Student: The target is an ArsR family transcriptional regulator from an unclassified Marinobacter, possibly just one domain of it, and the binder is a nanobody.

Target: MKKEAPAATAKRLRKYITPRHRRLIVALLIGPLPRETADRVAGASNSPHYIRDLRDKFHLNIYTERVERIDRDGHSTRPGIYHLQADSRELAELLISSALPDWPTPDDDTRG

Starting nanobody: EVQLVESGGGLVQAGGSLRLSCVASGITLDDNMLAWYRQPPGNERDWVATIFEGFTQYADSVKGRFTVSRDNAKNTLYLQMNSLEPEDTATYYCWDVNNNIWGQGTLVTVSS

A model of the two together, with the target as the first chain:
Amino acid sequence: MKKEAPAATAKRLRKYITPRHRRLIVALLIGPLPRETADRVAGASNSPHYIRDLRDKFHLNIYTERVERIDRDGHSTRPGIYHLQADSRELAELLISSALPDWPTPDDDTRG
Amino acid sequence: EVQLVESGGGLVQAGGSLRLSCVASGITLDDNMLAWYRQPPGNERDWVATIFEGFTQYADSVKGRFTVSRDNAKNTLYLQMNSLEPEDTATYYCWDVNNNIWGQGTLVTVSS
């Protein structure tokens, strides 16, 4: 079974990260992310489309927990709570790393 | 000219407290997603805390000891650090995720 290393995947895909993707990745790394919060984090966009991007384009393993509730108009809804799975934590961190100050890492010794 | 400037770092004995400040100029912090990260000596950067609107989240290693807050009147993000441990030794960075602006960091050294 082939598995691209997270660092190589991030290097290839990082250029496609937008500010909306960045905010969502940060929020997912923090903890469970309710759909309503994801909409606010993405900036009033349809966050399910961005979550789909993170899954399909950026290869992040994101589980959707379904929670039943009744909205203010009496309609039953099942809003999602998004969970970044542990096996995608490293990739998620690497995808946003180009937005962070350049500082040394224990494994990054490519100059020489 | 846009910048974030951290302050409040220093040397403290284990069990002590420090309050870090991150003052923004050239932008307003408003309800932006703001975060604290830290980089221990010789290690990768770690997420510490995030504040977004009325929502706060903390890394497990700092929960109950650290409190993130903001004062929009002073355009300042704070990190109150209590019950400090030697493992909290790091350079602490603030990050305005909306604008993708980082501070230059403030060093916290916790001696045993």

How do they sit together?

Tutor: All structures and outcomes here are predictions, untested by experiment. Numbering is sequential along each chain, not by an antibody scheme. The binder's Met33 in CDR1 and Trp95, Val97 and Asn100 in CDR3 cover a target helix bearing Arg22, Arg23 and Val26. CDR2 meets the target's Ile30, Arg40 and Val41, while framework residues reach its Ala99 to Trp103 stretch. This design is our first baseline.

Student: What does p.Asn100Ile do to the nanobody?

Tutor: It is predicted to bind worse. Asn100 lies against the target's Arg22, whereas the mutant cannot be placed reliably. A branched hydrocarbon may suit that charged neighbor less than an amide does.

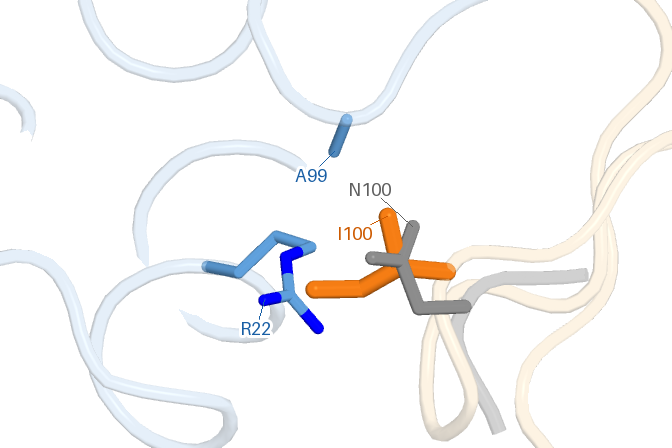
p.Asn100Ile overlaid on the earlier pose near target Arg22 and Ala99, with the old side chain gray, the new one orange and target residues blue. In every panel, a dashed line is a polar contact in that particular model; the text follows the consensus of the predictions, so the two can differ.

Student: And p.Gly54Asp + p.Asn98Asp?

Tutor: The calculation favors this pair, which becomes the baseline. In CDR3, Asn98 only grazes the target's Arg23, but Asp98 rests against it, forms a salt bridge with it and gains a backbone hydrogen bond to Arg22. Asp54 in CDR2, like the glycine, makes no lasting contact. Charge pairing at 98 is a plausible explanation, though the substitutions arrive together.

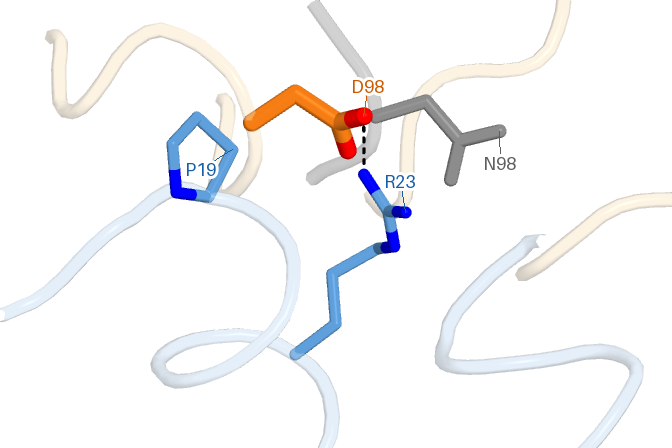
p.Asn98Asp beside target Pro19 and Arg23.

Student: How about p.Val97Phe + p.Asp98Leu?

Tutor: They are predicted to destabilize the complex greatly. The baseline's Val97 nestles against the target's Arg22, Arg23 and Val26, with a backbone hydrogen bond to Arg22. The mutant has no trustworthy pose. Phenylalanine may crowd that spot, and leucine cannot keep the salt bridge.

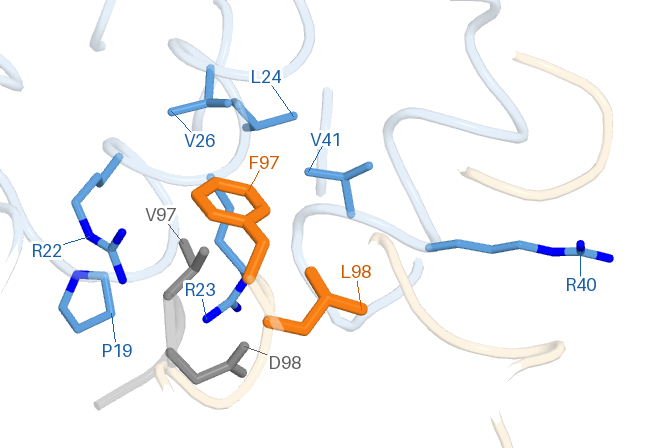
p.Val97Phe + p.Asp98Leu, with target residues including Arg22, Arg23 and Val26.

Student: What happens with p.Glu53Asp + p.Val97Pro?

Tutor: Predicted binding is far worse, and the binder's placement becomes uncertain. Shortening Glu53 could strain its salt bridge with the target's Arg40. Proline restricts the backbone and lacks an amide hydrogen, so it could disturb the bond from position 97 to the target's Arg22. Either might be responsible.

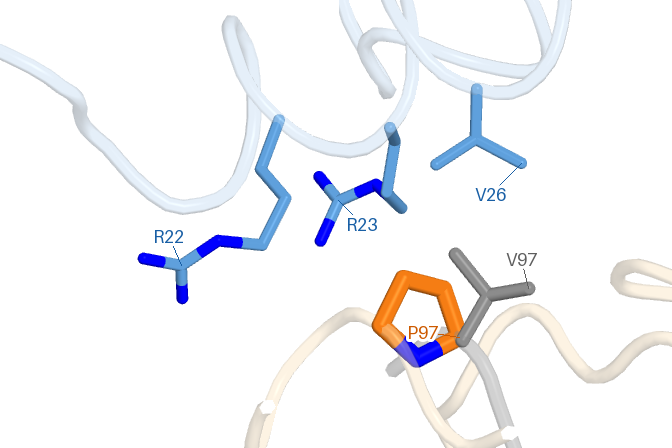
p.Val97Pro near target Arg22, Arg23 and Val26.

Student: And p.Phe52Met, in CDR2?

Tutor: The calculation is about indifferent, so the baseline stays. Phe52 touches the target's Arg23, Arg40 and Val41, while methionine keeps only Val41. This suggests that the hydrophobic contact matters more here than lying against the arginines.

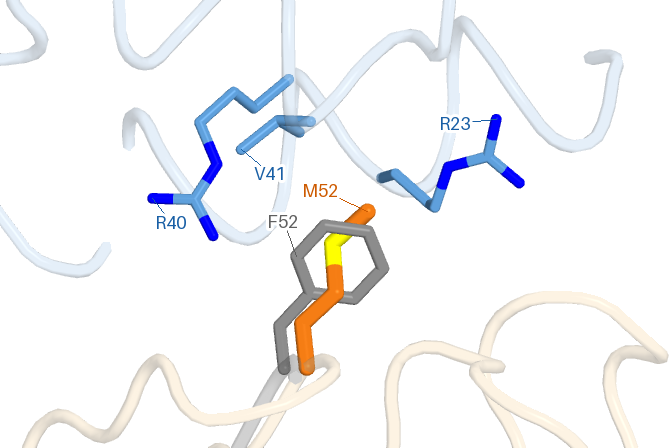
p.Phe52Met among target Arg23, Arg40 and Val41.

Student: What of p.Thr50Ala + p.Asp98Asn?

Tutor: Predicted stability hardly changes, and neither is kept. Either residue at 50 just brushes the target's Ile30. Asn98 gives up the salt bridge and backbone hydrogen bond, but the binder shifts: its Met33 trades target Val41 for Ala27, and its Trp47 gains Val26 and Leu29. Those contacts may compensate, so the salt bridge is not indispensable.

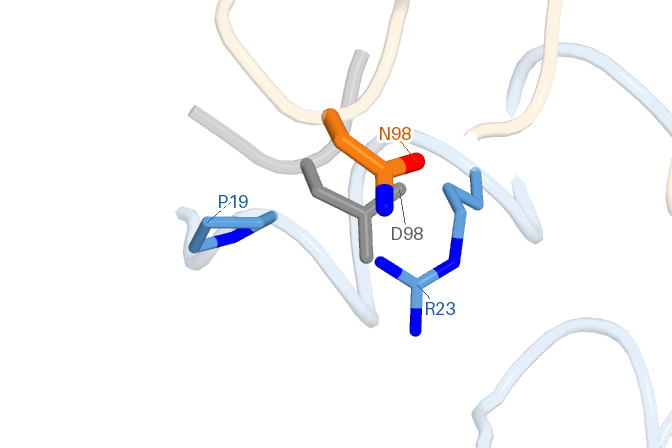
p.Asp98Asn beside target Pro19 and Arg23.

Student: How does p.Asn100Arg fare?

Tutor: It is strongly disfavored by the calculation. The baseline's Asn100 sits against the target's Arg22 and Ala99. No dependable pose emerges for the mutant, but a long, positive side chain beside Arg22 would invite both repulsion and crowding.

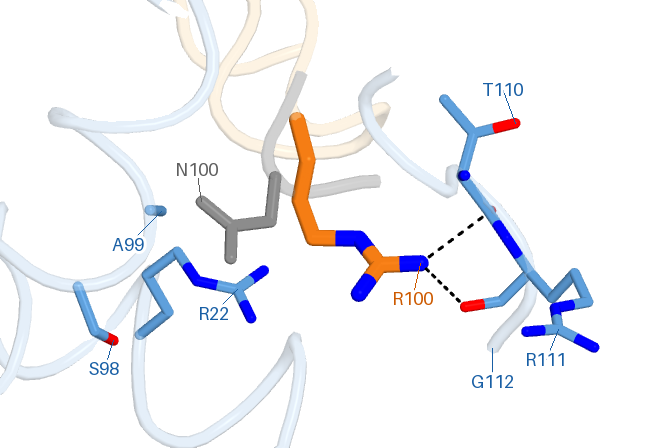
p.Asn100Arg, with target residues including Arg22, Ser98 and Ala99.

Student: And p.Val97Asp + p.Asp98Glu?

Tutor: This mutant is predicted to bind much worse, with no clear docking position. Acids might seem a match for the target's arginines, but Val97 also touches its nonpolar Val26, where a carboxylate could be costly to bury. Glutamate keeps the charge at 98 but may overshoot the geometry that pairs aspartate with Arg23.

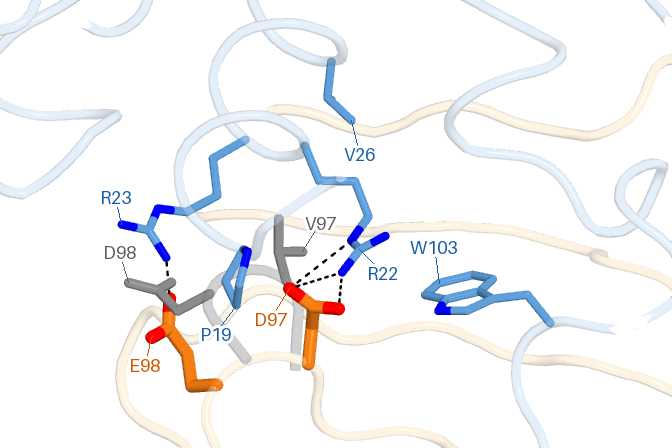
p.Val97Asp + p.Asp98Glu, with target residues including Arg22, Arg23 and Val26.

Student: What about p.Phe52Leu?

Tutor: Leucine is predicted to stabilize the complex and joins Asp54 and Asp98 in the baseline. It keeps the target's Val41 and leaves Arg23 and Arg40, while the binder's Asn100 loses target Ala99. Methionine also keeps only Val41 without any gain, so these contacts do not explain the improvement.

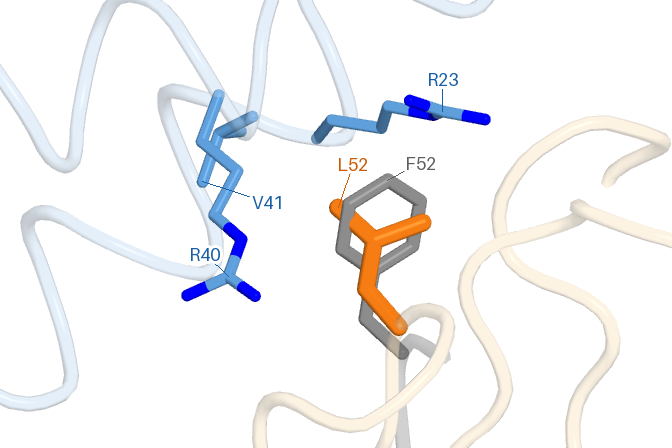
p.Phe52Leu among target Arg23, Arg40 and Val41.

Student: Then p.Asp54Thr + p.Asp98Asn + p.Asn99His?

Tutor: The calculation disfavors them heavily and settles on no reliable pose. In this baseline, Asp54 forms a salt bridge with the target's Arg40, as Asp98 does with Arg23, and Asn99 skims Arg22. Since Asn98 is tolerated in an earlier mutant, losing both acids together, or adding histidine, may be the trouble.

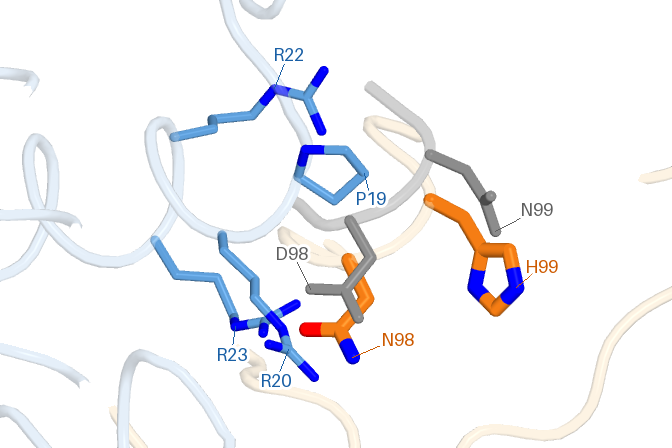
p.Asp98Asn + p.Asn99His near target Pro19, Arg20, Arg22 and Arg23.

Student: And p.Val97Trp + p.Asn100Tyr?

Tutor: A large destabilization is predicted. Both original residues lie against the target's Arg22, with Val97 also bonded to it through the backbone. The mutant's placement is unresolved, so I can only infer that these bulky rings lack room.

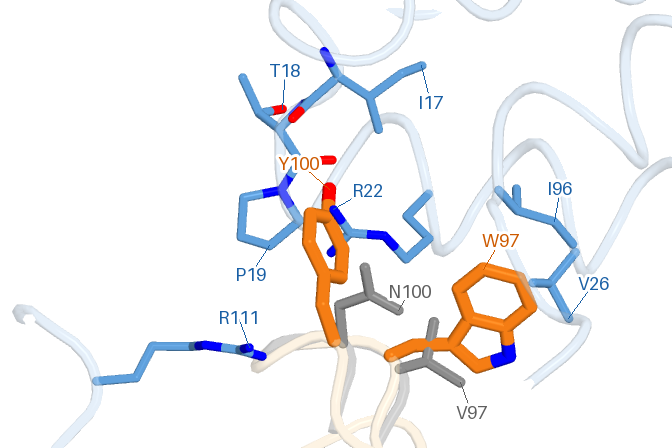
p.Val97Trp + p.Asn100Tyr overlaid on the earlier pose, with target residues including Pro19, Arg22 and Val26.

Student: What comes of p.Asp31Glu + p.Leu52Phe + p.Phe55Tyr?

Tutor: Together they are predicted to bind better, and all three enter the baseline. Tyr55 extends phenylalanine's contact with the target's Thr37 to Val41, and Phe52 regains Arg23. Glu31 in CDR1 loses aspartate's backbone hydrogen bond to Arg23 and merely grazes it. As the binder shifts, its Thr50 meets target Ile30 and its Asn100 hydrogen-bonds to Arg22. Its Asp98 lies closer against Arg23 but loses the backbone bond to Arg22. Fuller coverage of Val41 may help, though no single substitution can take the credit.

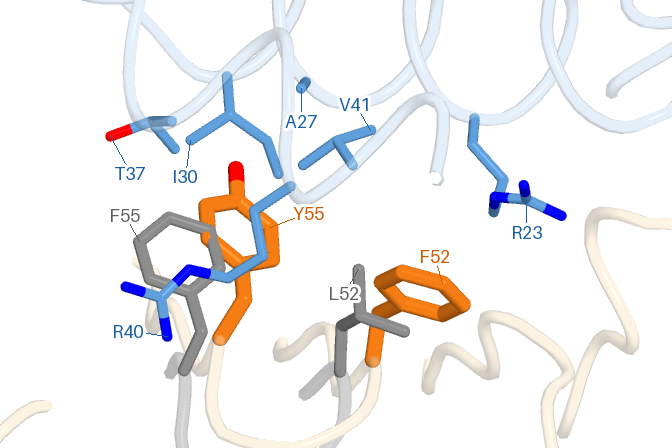
p.Phe55Tyr + p.Leu52Phe, with target residues including Arg23, Thr37 and Val41.

Student: How about p.Phe52Tyr + p.Asp98Glu?

Tutor: That pair is sharply disfavored by the calculation, leaving no credible pose. The baseline's Phe52 touches the target's Arg23 and Val41, and Asp98 rests on Pro19 while pairing with Arg23. The added hydroxyl or the longer acid could upset this shared surface.

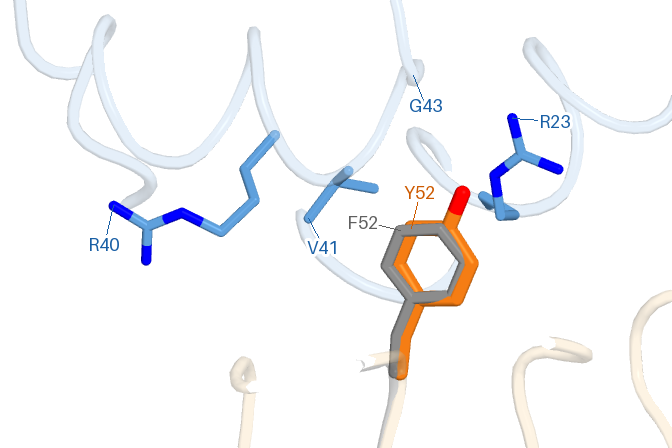
p.Phe52Tyr near target Arg23, Arg40, Val41 and Gly43.

Student: And p.Glu31Lys + p.Thr50Lys?

Tutor: The modelled complex is much less stable. Lys31 loses even the faint contact with the target's Arg23. Lys50 reaches Ala27 as well as Ile30, putting a charge against nonpolar surface. The binder shifts and gains some contacts, but its Asp98 leaves target Pro19 and its Asn100 loses the hydrogen bond to Arg22. Extra positive charge probably suits this arginine-rich face poorly.

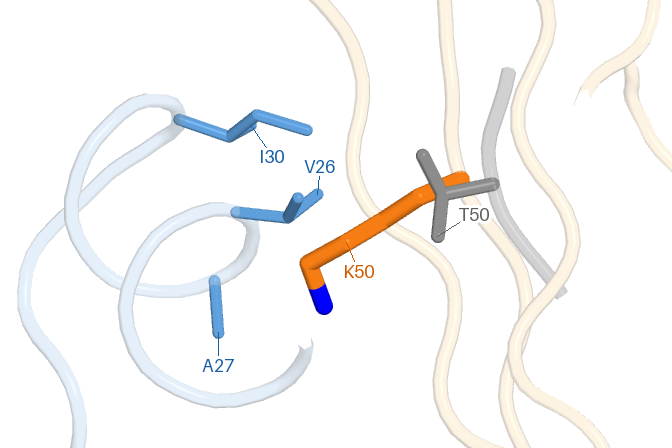
p.Thr50Lys beside target Val26, Ala27 and Ile30.

Student: What does p.Phe52Tyr + p.Asn100Asp do?

Tutor: Predicted binding is essentially unchanged, so the baseline stands. Tyr52 keeps phenylalanine's contacts. Asp100 still touches the target's Arg22 but exchanges that hydrogen bond for bonds to the target's Ser97 and Ser98. Tyrosine's tolerance here points toward Glu98 as the problem in the earlier pair, without proving it.

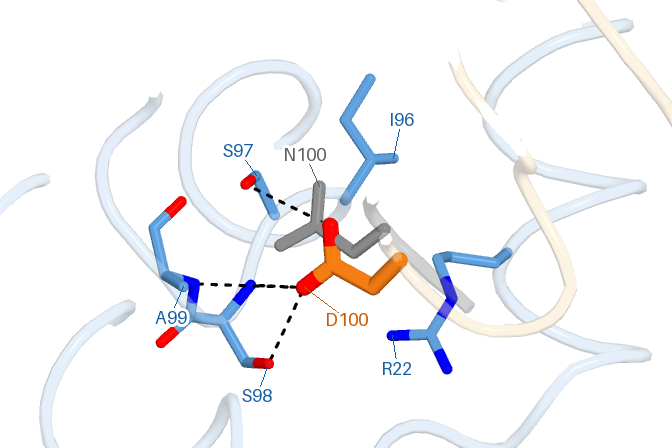
p.Asn100Asp, with target residues including Arg22, Ser97 and Ser98.

Student: And p.Asp54Gly?

Tutor: Restoring glycine is predicted to destabilize the complex. The salt bridge to the target's Arg40 disappears and the pose shifts. The binder's Trp95, Val97 and Asp98 gain contacts with target Arg22 or Arg23, but Asp98 leaves Pro19 and Asn100 loses its hydrogen bond. As a lone substitution, it shows that Asp54 contributes to this baseline, probably through its charge.

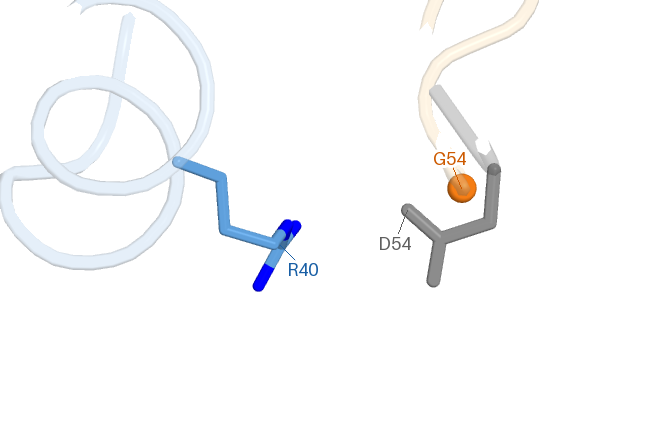
p.Asp54Gly beside target Arg40.

Student: What about p.Met33Arg + p.Tyr55Ser?

Tutor: The calculation strongly disfavors it, and the binder adopts a different pose. Met33 spans the target's Arg23, Val26 and Val41. Arg33 instead hydrogen-bonds to the target backbone at Ala27, Gly31 and Pro32, and touches Ile30 and Leu33. Ser55 loses tyrosine's hold on target Thr37 and Val41. The new bonds apparently cannot replace that hydrophobic packing.

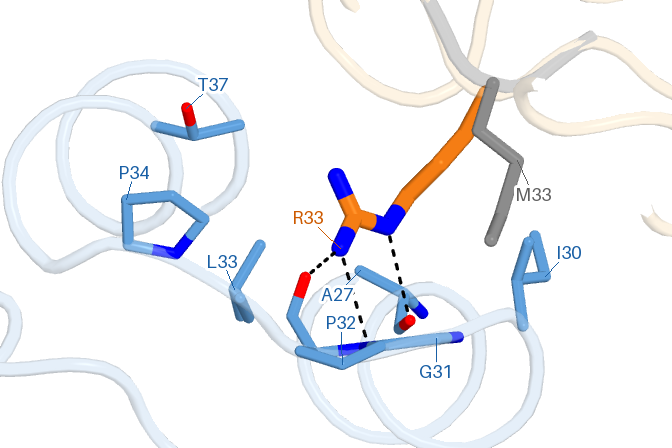
p.Met33Arg with the old binder overlaid on the new pose, near target residues including Ala27, Gly31 and Pro32.

Student: And p.Phe52Leu + p.Tyr55Phe + p.Asn100Asp?

Tutor: This mutant is predicted to bind worse. Leu52 leaves the target's Arg23, Phe55 trades Val41 for Arg40, and Asp100 touches Arg22 without hydrogen-bonding to it or to the serines. The shifted binder gains some CDR3 contacts with the arginines, but its Thr50 leaves target Ile30, and its Asp98 no longer rests on Pro19 or Arg23. Leucine's earlier benefit may depend on its neighbors, or be outweighed here.

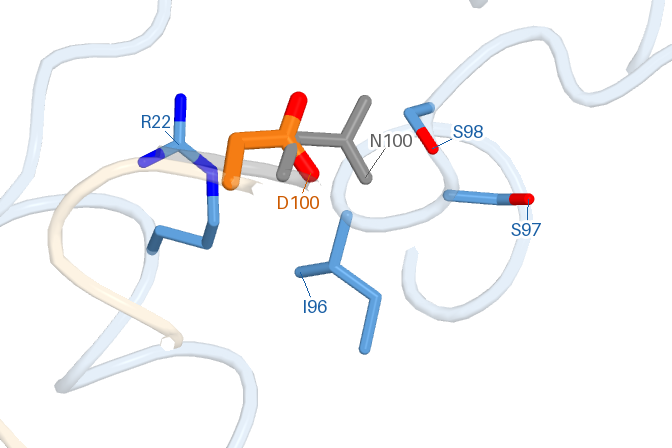
p.Asn100Asp near target Arg22, Ile96, Ser97 and Ser98.

Student: Which design comes out best overall?

Tutor: The one carrying p.Asp31Glu + p.Gly54Asp + p.Phe55Tyr + p.Asn98Asp, with position 52 back at phenylalanine. It is predicted to bind far better than the start, and its modelled interface is confident.

Final nanobody: EVQLVESGGGLVQAGGSLRLSCVASGITLDENMLAWYRQPPGNERDWVATIFEDYTQYADSVKGRFTVSRDNAKNTLYLQMNSLEPEDTATYYCWDVDNNIWGQGTLVTVSS

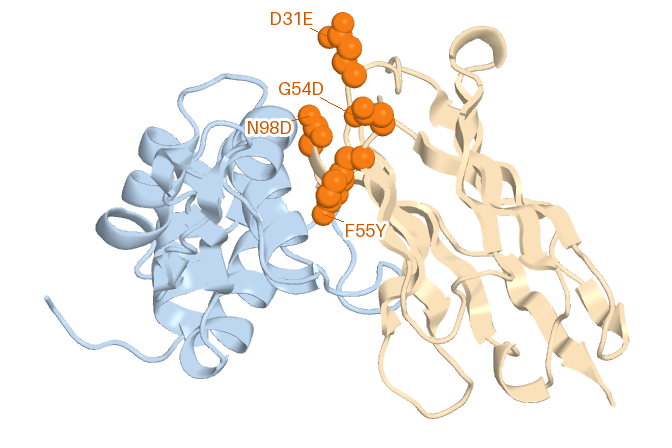
The whole final complex, with the target pale blue, the binder pale orange and side chains that differ from the start as orange spheres.

Student: So what does this target want from a binder?

Tutor: The predictions favor a hydrophobic center flanked by short acids. The binder's Met33, Phe52 and Tyr55 cover the target's Val41, with Met33 also reaching Val26 and Tyr55 reaching Thr37. Position 52 accepts several sizeable, largely nonpolar side chains. The binder's Trp47, Thr50 and Gln57 surround target Ile30, and its Trp95 lies on Val26 and Ile96.

Aspartates at binder positions 54 and 98 pair with the target's Arg40 and Arg23, with the more direct evidence for 54. Against the target's Arg22, the calculation prefers a compact valine at 97 and a small polar residue, best asparagine, at 100.

It argues against isoleucine or arginine at 100. From combined substitutions, and so less certainly, it also discourages bulk, charge or proline at 97, glutamate at 98, serine at 55, and positive charge at 31, 33 or 50.